# Shaping a nanobody against dephospho-CoA kinase

A binder must replace the water it displaces with suitable contacts. This is difficult at the chosen site on Bacteroidota dephospho-CoA kinase, where helices, strands and loops bring charged, polar and hydrophobic groups close together. Every structure here is computed, and each change in binding is a model's estimate of interface quality, not a measurement.

Target sequence: MLKVGITGGIGSGKSVVCQVFQTLGIPVFNADDAARYLMEHDAGVIASVKNLFGDDIYANNKPNRERIAELVFSNNILLQGLNAVMHPATIQYGKDWMLQQTTPYVIKEAAIFFESGSYKEMDVMVGVYAPREIRLQRALKRSGVSEAKILERMANQMNEEEKMSRCDYVIHNDDKTAIIPQVMELHHRFLNVRKA

Starting nanobody: QVQLQESGGGLVQPGGSLRLSCAASGSDFSEYNLGWYRQPPGKQREWVATIHPDGSTFYADSVKGRFAISRDNAKNTVYLQMNDLKPEDTAVYYCNAWGFLRESWGQGTQVTVSS

Computed backbone of the complex, before any changes:
């Protein structure tokens, strides 16, 4: 089973590309979705989060995410404690998820594959690319934050062109190039890859 | 295994131009990603430019607009056209090829930009 990583910075349209792959029947793992699921459904994670924040952090079997965010913003010890629970649990969940898959390939989606080093666990890296101006305009439309804050976030991430240069394949999502033909080409390529 | 050999380096004045070539031997050249890296004196190797099999190109900010990467799959060769050269472009330039768990580097060619 081939492990495909899909990456792209803010405003690249990575989620849209992943949705097209999902429509083709390809499983996609997203670490943020996994963390949310574990906090809601994993008994070990729930117990650890309650131990950190008190039992009342949960109501109707769901965590109070806004309250957790407030508490960890003002208390670095709680932030470190939360991360110590969530990082190992998310990693293990991702490994278990991959073992359950029977498709010729699977996708892991993350914005920070190269920054985190998690690209080393993938067999193939795919970048989703849009020019800086397009990425900025998309981020502004989706966010209530200022242009200055979006530009600061972009500057703090790995240079997007360098990120794309390290990928094995690039899907262009620039409003001028059709996404579906590009996804179909990679889909057929990944279906036909012989395991080394 | 792909073997890579750079050529075209040398001494040039600021504002000048050079064209680097990297000849590859081996099969499947058209399936490889190709790139140029450089190592300035006393510094770590840094990325310069990349060209993917589909012809997409990417450049480091420091060379964008001045350098152009291209490939000729019929000749198994990747090029780096370097224009408007500056003293900070002085480095050993390395050709790189990679794909599915395969990576090769050239031996490097010296580029010196000095008045």
């Amino acid at each position: 089973m081939l492990k495909v990583g899909i990456t792209g910075g803010i405003g690249s349209g990575k989620s849209v590309v992943c949705q097209v792959f999902q429509t083709l029947g390809i499983p996609v793992f997203n670490a943020d979705d996994a963390a949310r699921y574990l906090m809601e459904h994993d008994a070990g994670v729930i117990a650890s989060v309650k131990n950190l924040f008190g039992d009342d952090i949960y109501a109707n079997n769901k965590p109070n995410r806004e309250r957790i965010a407030e508490l960890v913003f003002s208390n670095n010890i709680l932030l470190q404690g939360l991360n110590a629970v969530m990082h190992p649990a998310t990693i293990q969940y991702g490994k278990d998820w991959m073992l359950q898959q029977t498709t010729p390939y699977v996708i892991k989606e993350a914005a920070i594959f190269f920054e985190s080093g998690s690209y080393k666990e993938m067999d193939v890296m795919v970048g989703v690319y849009a020019p800086r101006e397009i990425r900025l305009q998309r981020a502004l439309k989706r966010s209530g934050v200022s242009e200055a804050k979006i530009l600061e976030r972009m500057a703090n991430q790995m240079n997007e062109e360098e990120k794309m240069s390290r990928c094995d394949y690039v899907i262009h999502n620039d409003d001028k190039t059709a996404i579906i033909p590009q996804v179909m080409e990679l889909h057929h390529r990944f279906l036909n890859v012989r395991k080394a | 295994q792909v073997q890579l050999q750079e050529s075209g380096g040398g001494l040039v004045q600021p504002g000048g131009s050079l064209r680097l070539s990297c000849a590859a031997s081996g099969s499947d050249f058209s399936e490889y990603n190709l790139g140029w890296y450089r190592q300035p004196p006393g510094k770590q190797r840094e990325w310069v430019a990349t060209i993917h099999p589909d012809g997409s190109t990417f450049y480091a900010d420091s060379v964008k607009g001045r350098f152009a990467i291209s490939r000729d799959n019929a000749k198994n060769t990747v090029y780096l056209q370097m224009n408007d050269l500056k003293p900070e472009d002085t480095a050993v330039y390395y050709c790189n090829a990679w794909g599915f768990l395969r990576e090769s580097w050239g031996q490097g060619t010296q580029v010196t930009v000095s008045s």

Numbering runs sequentially along each chain and follows no antibody scheme. Each mutant is compared with the parent, the best design up to that point.

## CDR3 beside the target's acidic loop

The first swap, G99R, replaces a CDR3 glycine that only grazes target D168. Predicted affinity increases, and this mutant becomes the parent. The arginine finds no lasting partner on the target, so direct contacts do not explain the gain.

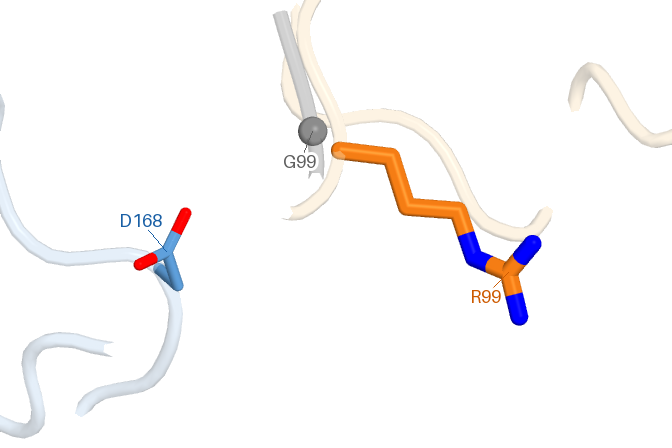
G99R near target D168, with the old residue in gray, the new one in orange and the target in blue. Dashes in these pictures mark polar contacts in a single prediction; the description keeps to bonds found in a majority of the models.

## The CDR1 and CDR2 face

Binder F58, in CDR2, rests against target Y129, E161, M164 and V170. With F58V, predicted affinity is far lower. The mutant cannot be placed reliably on the target, perhaps because valine is too short to span the patch that the ring covers.

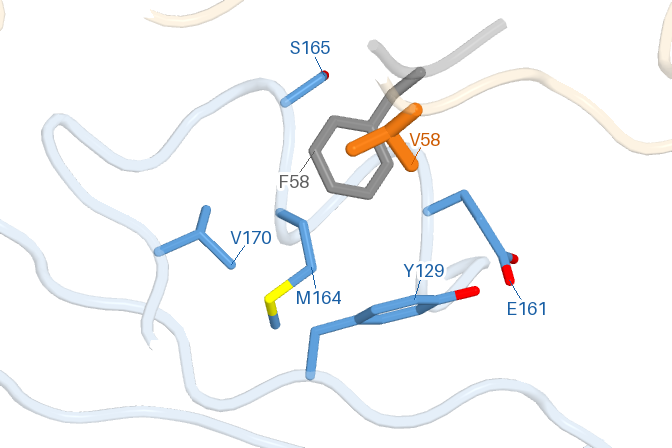
F58V with target Y129, E161, M164, S165 and V170.

F58N offers the same patch a small polar amide in place of the ring. The calculation strongly disfavors it and settles on no clear binding mode. Asparagine probably provides too little nonpolar surface for the target's tyrosine, methionine and valine.

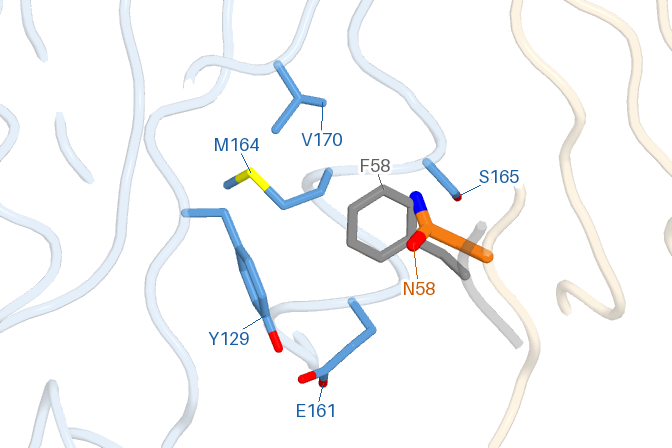
F58N beside target Y129, E161, M164, S165 and V170.

Nearby in CDR2, S56L exchanges a serine that hydrogen-bonds to target H172 for a larger hydrophobic residue. The predicted effect is strongly negative, and the arrangement of the complex becomes uncertain. Leucine cannot make that hydrogen bond and may also crowd the histidine.

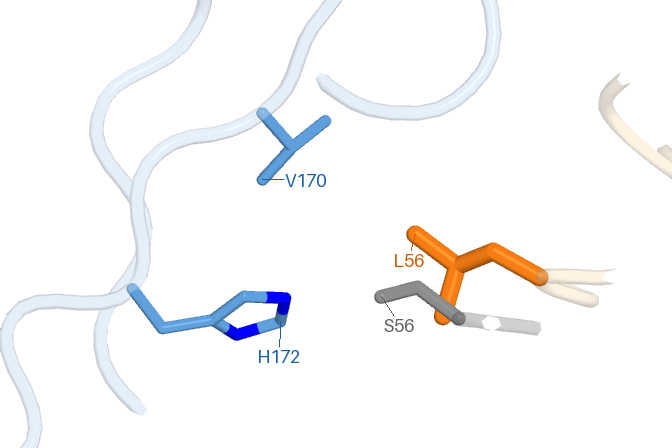
S56L with target V170 and H172.

In CDR1, N33 forms a hydrogen bond with the backbone of target D168, and N33Y replaces its amide with a phenol. Predicted affinity decreases sharply. No dependable complex emerges, but a backbone partner has little freedom to move, so the bond likely requires asparagine's particular reach and chemistry.

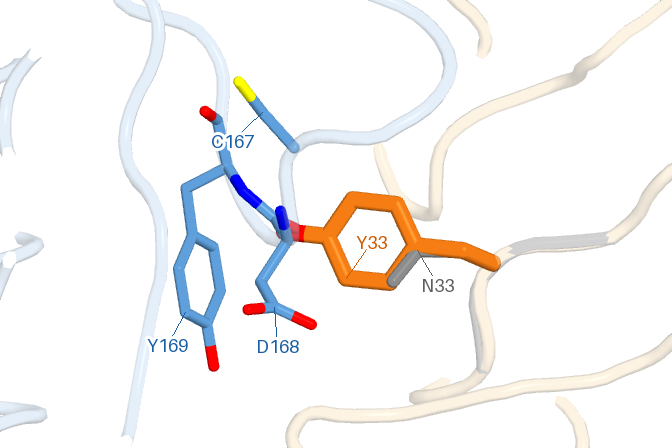
N33Y overlaid on the parent's pose, with target C167, D168 and Y169.

F58I puts a branched aliphatic side chain where the CDR2 ring meets target Y129, E161, M164 and V170. This swap is predicted to be highly deleterious and leaves the binder's placement unresolved. Together with valine and asparagine, it suggests that the patch needs a broad, flat ring and that hydrophobicity alone is insufficient.

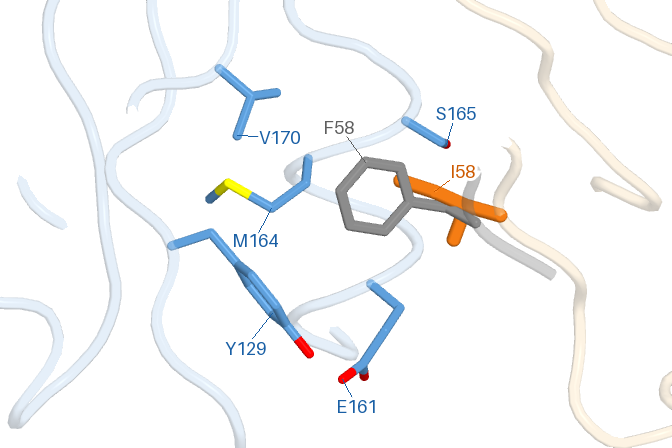
F58I among target Y129, E161, M164, S165 and V170.

N33D keeps the shape of the CDR1 residue bonded to the target's D168 backbone while making it an acid. Predicted affinity is much lower, with no trustworthy geometry to inspect. Aspartate lacks the amide's hydrogen-bond donor and brings negative charge toward an acidic residue; either could account for the loss.

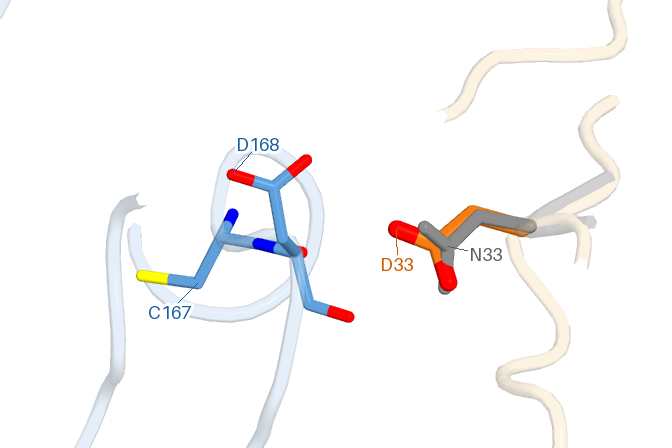
N33D next to target C167 and D168.

Binder H52, in CDR2, hydrogen-bonds to the backbone of target M164 and lies against V170. Enlarging its ring through H52W is heavily disfavored by the calculation. The bound orientation is unclear, plausibly because indole cannot put a polar nitrogen where the compact imidazole does.

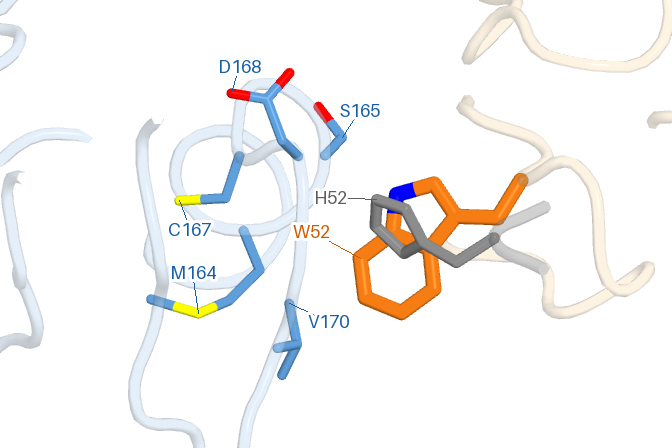
H52W with target M164, S165, C167, D168 and V170.

## The CDR3 aromatics

F100R substitutes a flexible cation for a binder ring that contacts target V124, Y169 and V193. The swap is predicted to be beneficial and joins G99R in the parent. R100 hydrogen-bonds through its own backbone to target D168, while binder H52 gains contact with target S165. No salt bridge appears, so the benefit may come from how the loop settles rather than from direct charge pairing.

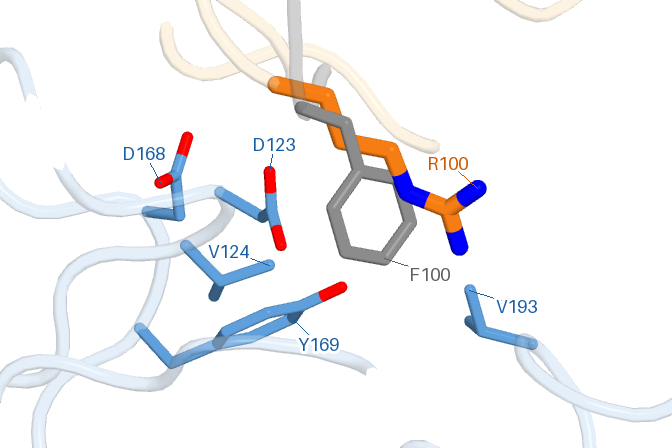
F100R with target D123, V124, D168, Y169 and V193.

In this parent, binder W98 hydrogen-bonds to target D168. W98L trades it for a smaller, wholly nonpolar side chain. Predicted affinity is far higher, and the swap is carried forward. L98 lies against target R166, and other loops adjust: binder N33 gains a hydrogen bond to the backbone of target S165, binder H52 and P53 both meet target Y169, and H52 gives up its S165 contact. Removing the bulky indole may let the whole face seat more closely.

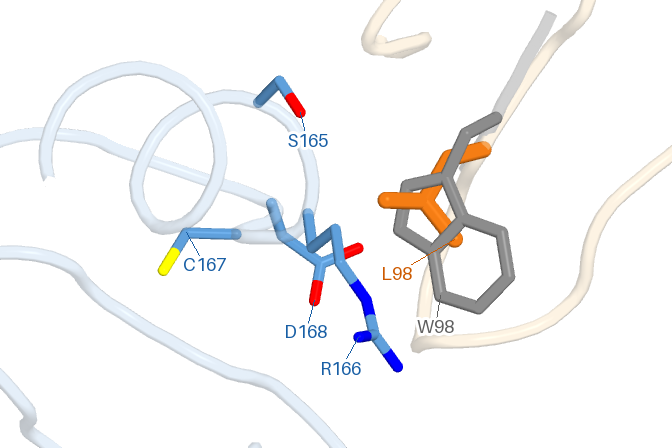
W98L beside target S165, R166, C167 and D168.

## Around the target's helix-to-strand junction

Binder H52 now hydrogen-bonds to the backbones of target M164 and C167 and touches Y169 and V170. With H52V, predicted affinity decreases greatly. Valine only brushes target V170, and binder P53 loses contact with target Y169. The small nonpolar side chain apparently replaces neither the bonds nor the packing of histidine.

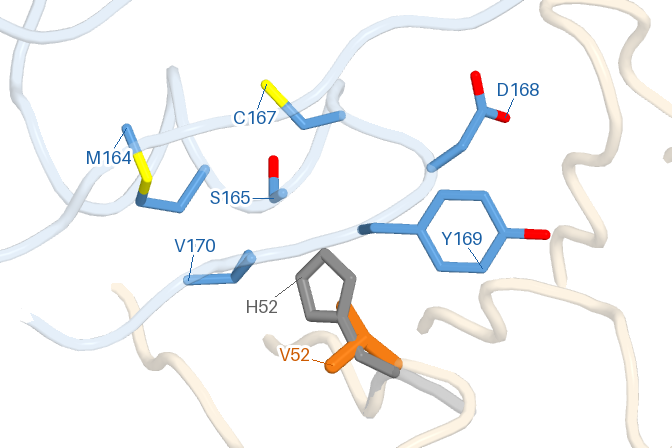
H52V with target M164, S165, C167, D168, Y169 and V170.

H52W is next made in the parent carrying R100 and L98, replacing the same doubly bonded histidine. The predicted effect is severely negative, and no convincing docked structure results. The altered CDR3 does not seem to make indole a workable substitute.

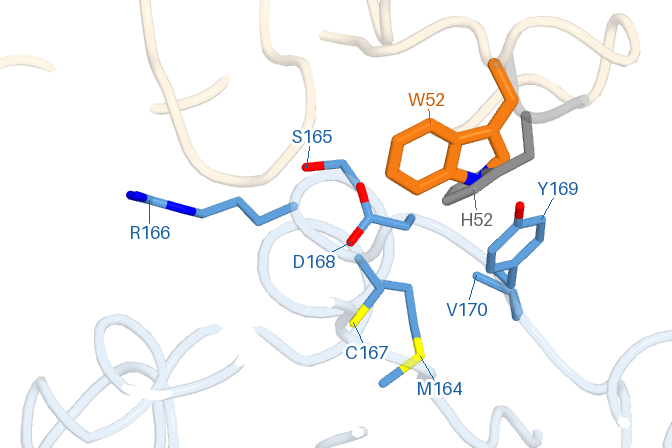
H52W alongside target residues M164 through V170.

Binder N33 now bonds to the backbones of target S165 and C167. N33L, which roughly preserves size but removes polarity, is strongly disfavored by the calculation. The mutant's contacts cannot be assigned with confidence. Taken with tyrosine and aspartate, leucine points to a need for the small neutral amide itself.

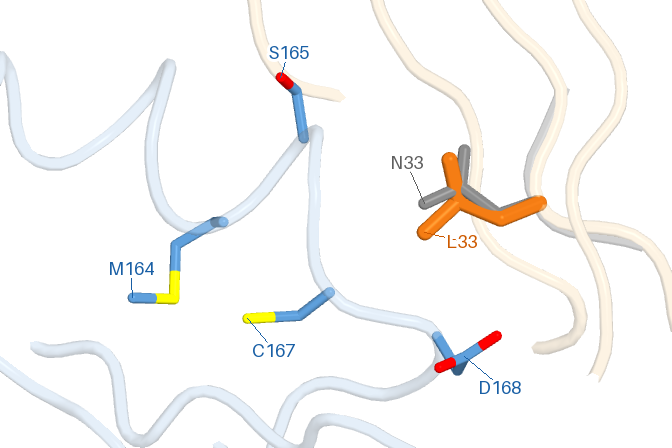
N33L overlaid on the parent's pose, with target M164, S165, C167 and D168.

F58N is also repeated in this parent, where the ring still covers target Y129, E161, M164 and V170. Predicted affinity decreases steeply, and the binder has no well-defined position. The contacts gained elsewhere appear unable to compensate for the missing ring.

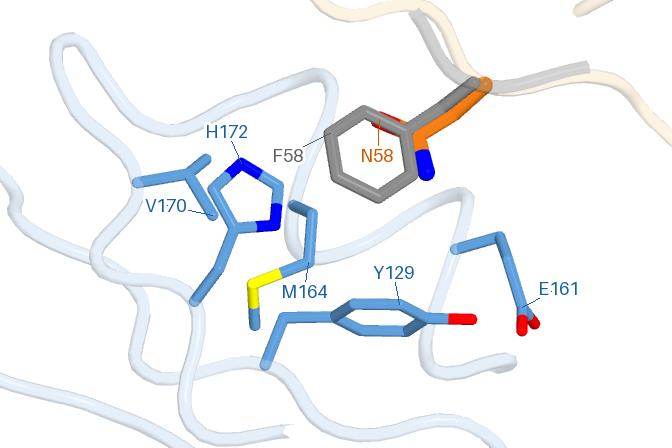
F58N with target Y129, E161, M164, V170 and H172.

H52I places isoleucine where histidine bonds to the target's M164 and C167 backbones and meets Y169 and V170. Predicted affinity is lower. I52 keeps contact with target V170, but binder N33 loses its bond to target S165, and binder P53 parts from target Y169. Better packing may explain why the penalty is milder than with valine, although neither side chain can form hydrogen bonds.

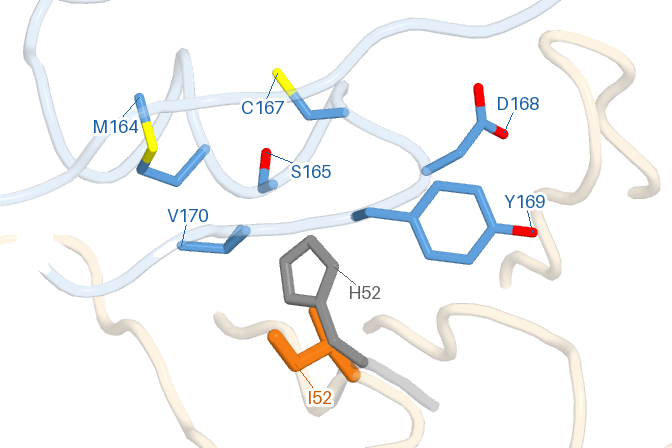
H52I with target M164, S165, C167, D168, Y169 and V170.

## The whole interface

The highest-ranked design combines W98L, G99R and F100R, and its predicted affinity is far higher than that of the starting nanobody.

Its sequence: QVQLQESGGGLVQPGGSLRLSCAASGSDFSEYNLGWYRQPPGKQREWVATIHPDGSTFYADSVKGRFAISRDNAKNTVYLQMNDLKPEDTAVYYCNALRRLRESWGQGTQVTVSS

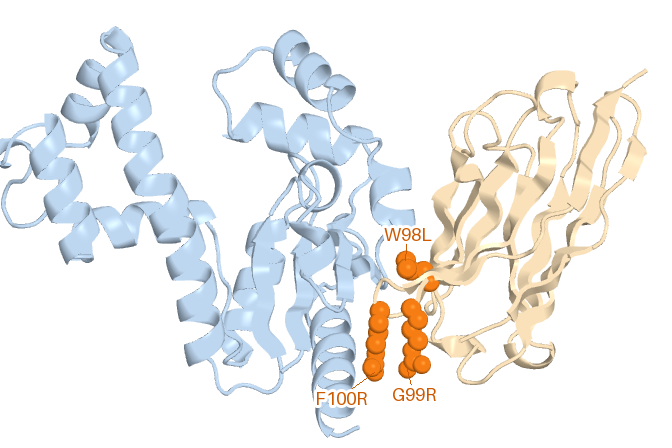
The final complex, with the target in pale blue, the binder in pale orange and the side chains that differ from the start as orange spheres.

The predictions favor precisely sized polar groups in CDR1 and CDR2: a neutral amide at binder position 33 and an imidazole at 52 to engage the target's backbone, and a small hydroxyl at 56 for target H172. Beside them, they favor an aromatic ring at 58 over target Y129, E161, M164 and V170.

In CDR3, they prefer leucine to tryptophan at 98, and arginine to the starting residues at 99 and 100, though a role for charge is not established. The modelled interface also includes a salt bridge from binder E31 to target R189, binder W47 and T50 against the helix bearing target S165, and binder L101 along target M122 to M125. No swap tests those positions.

The changes to avoid, by these predictions, are adding bulk or removing hydrogen-bonding groups at 33, 52 and 56, introducing an acid at 33, and replacing the ring at 58 with a smaller aliphatic or polar side chain.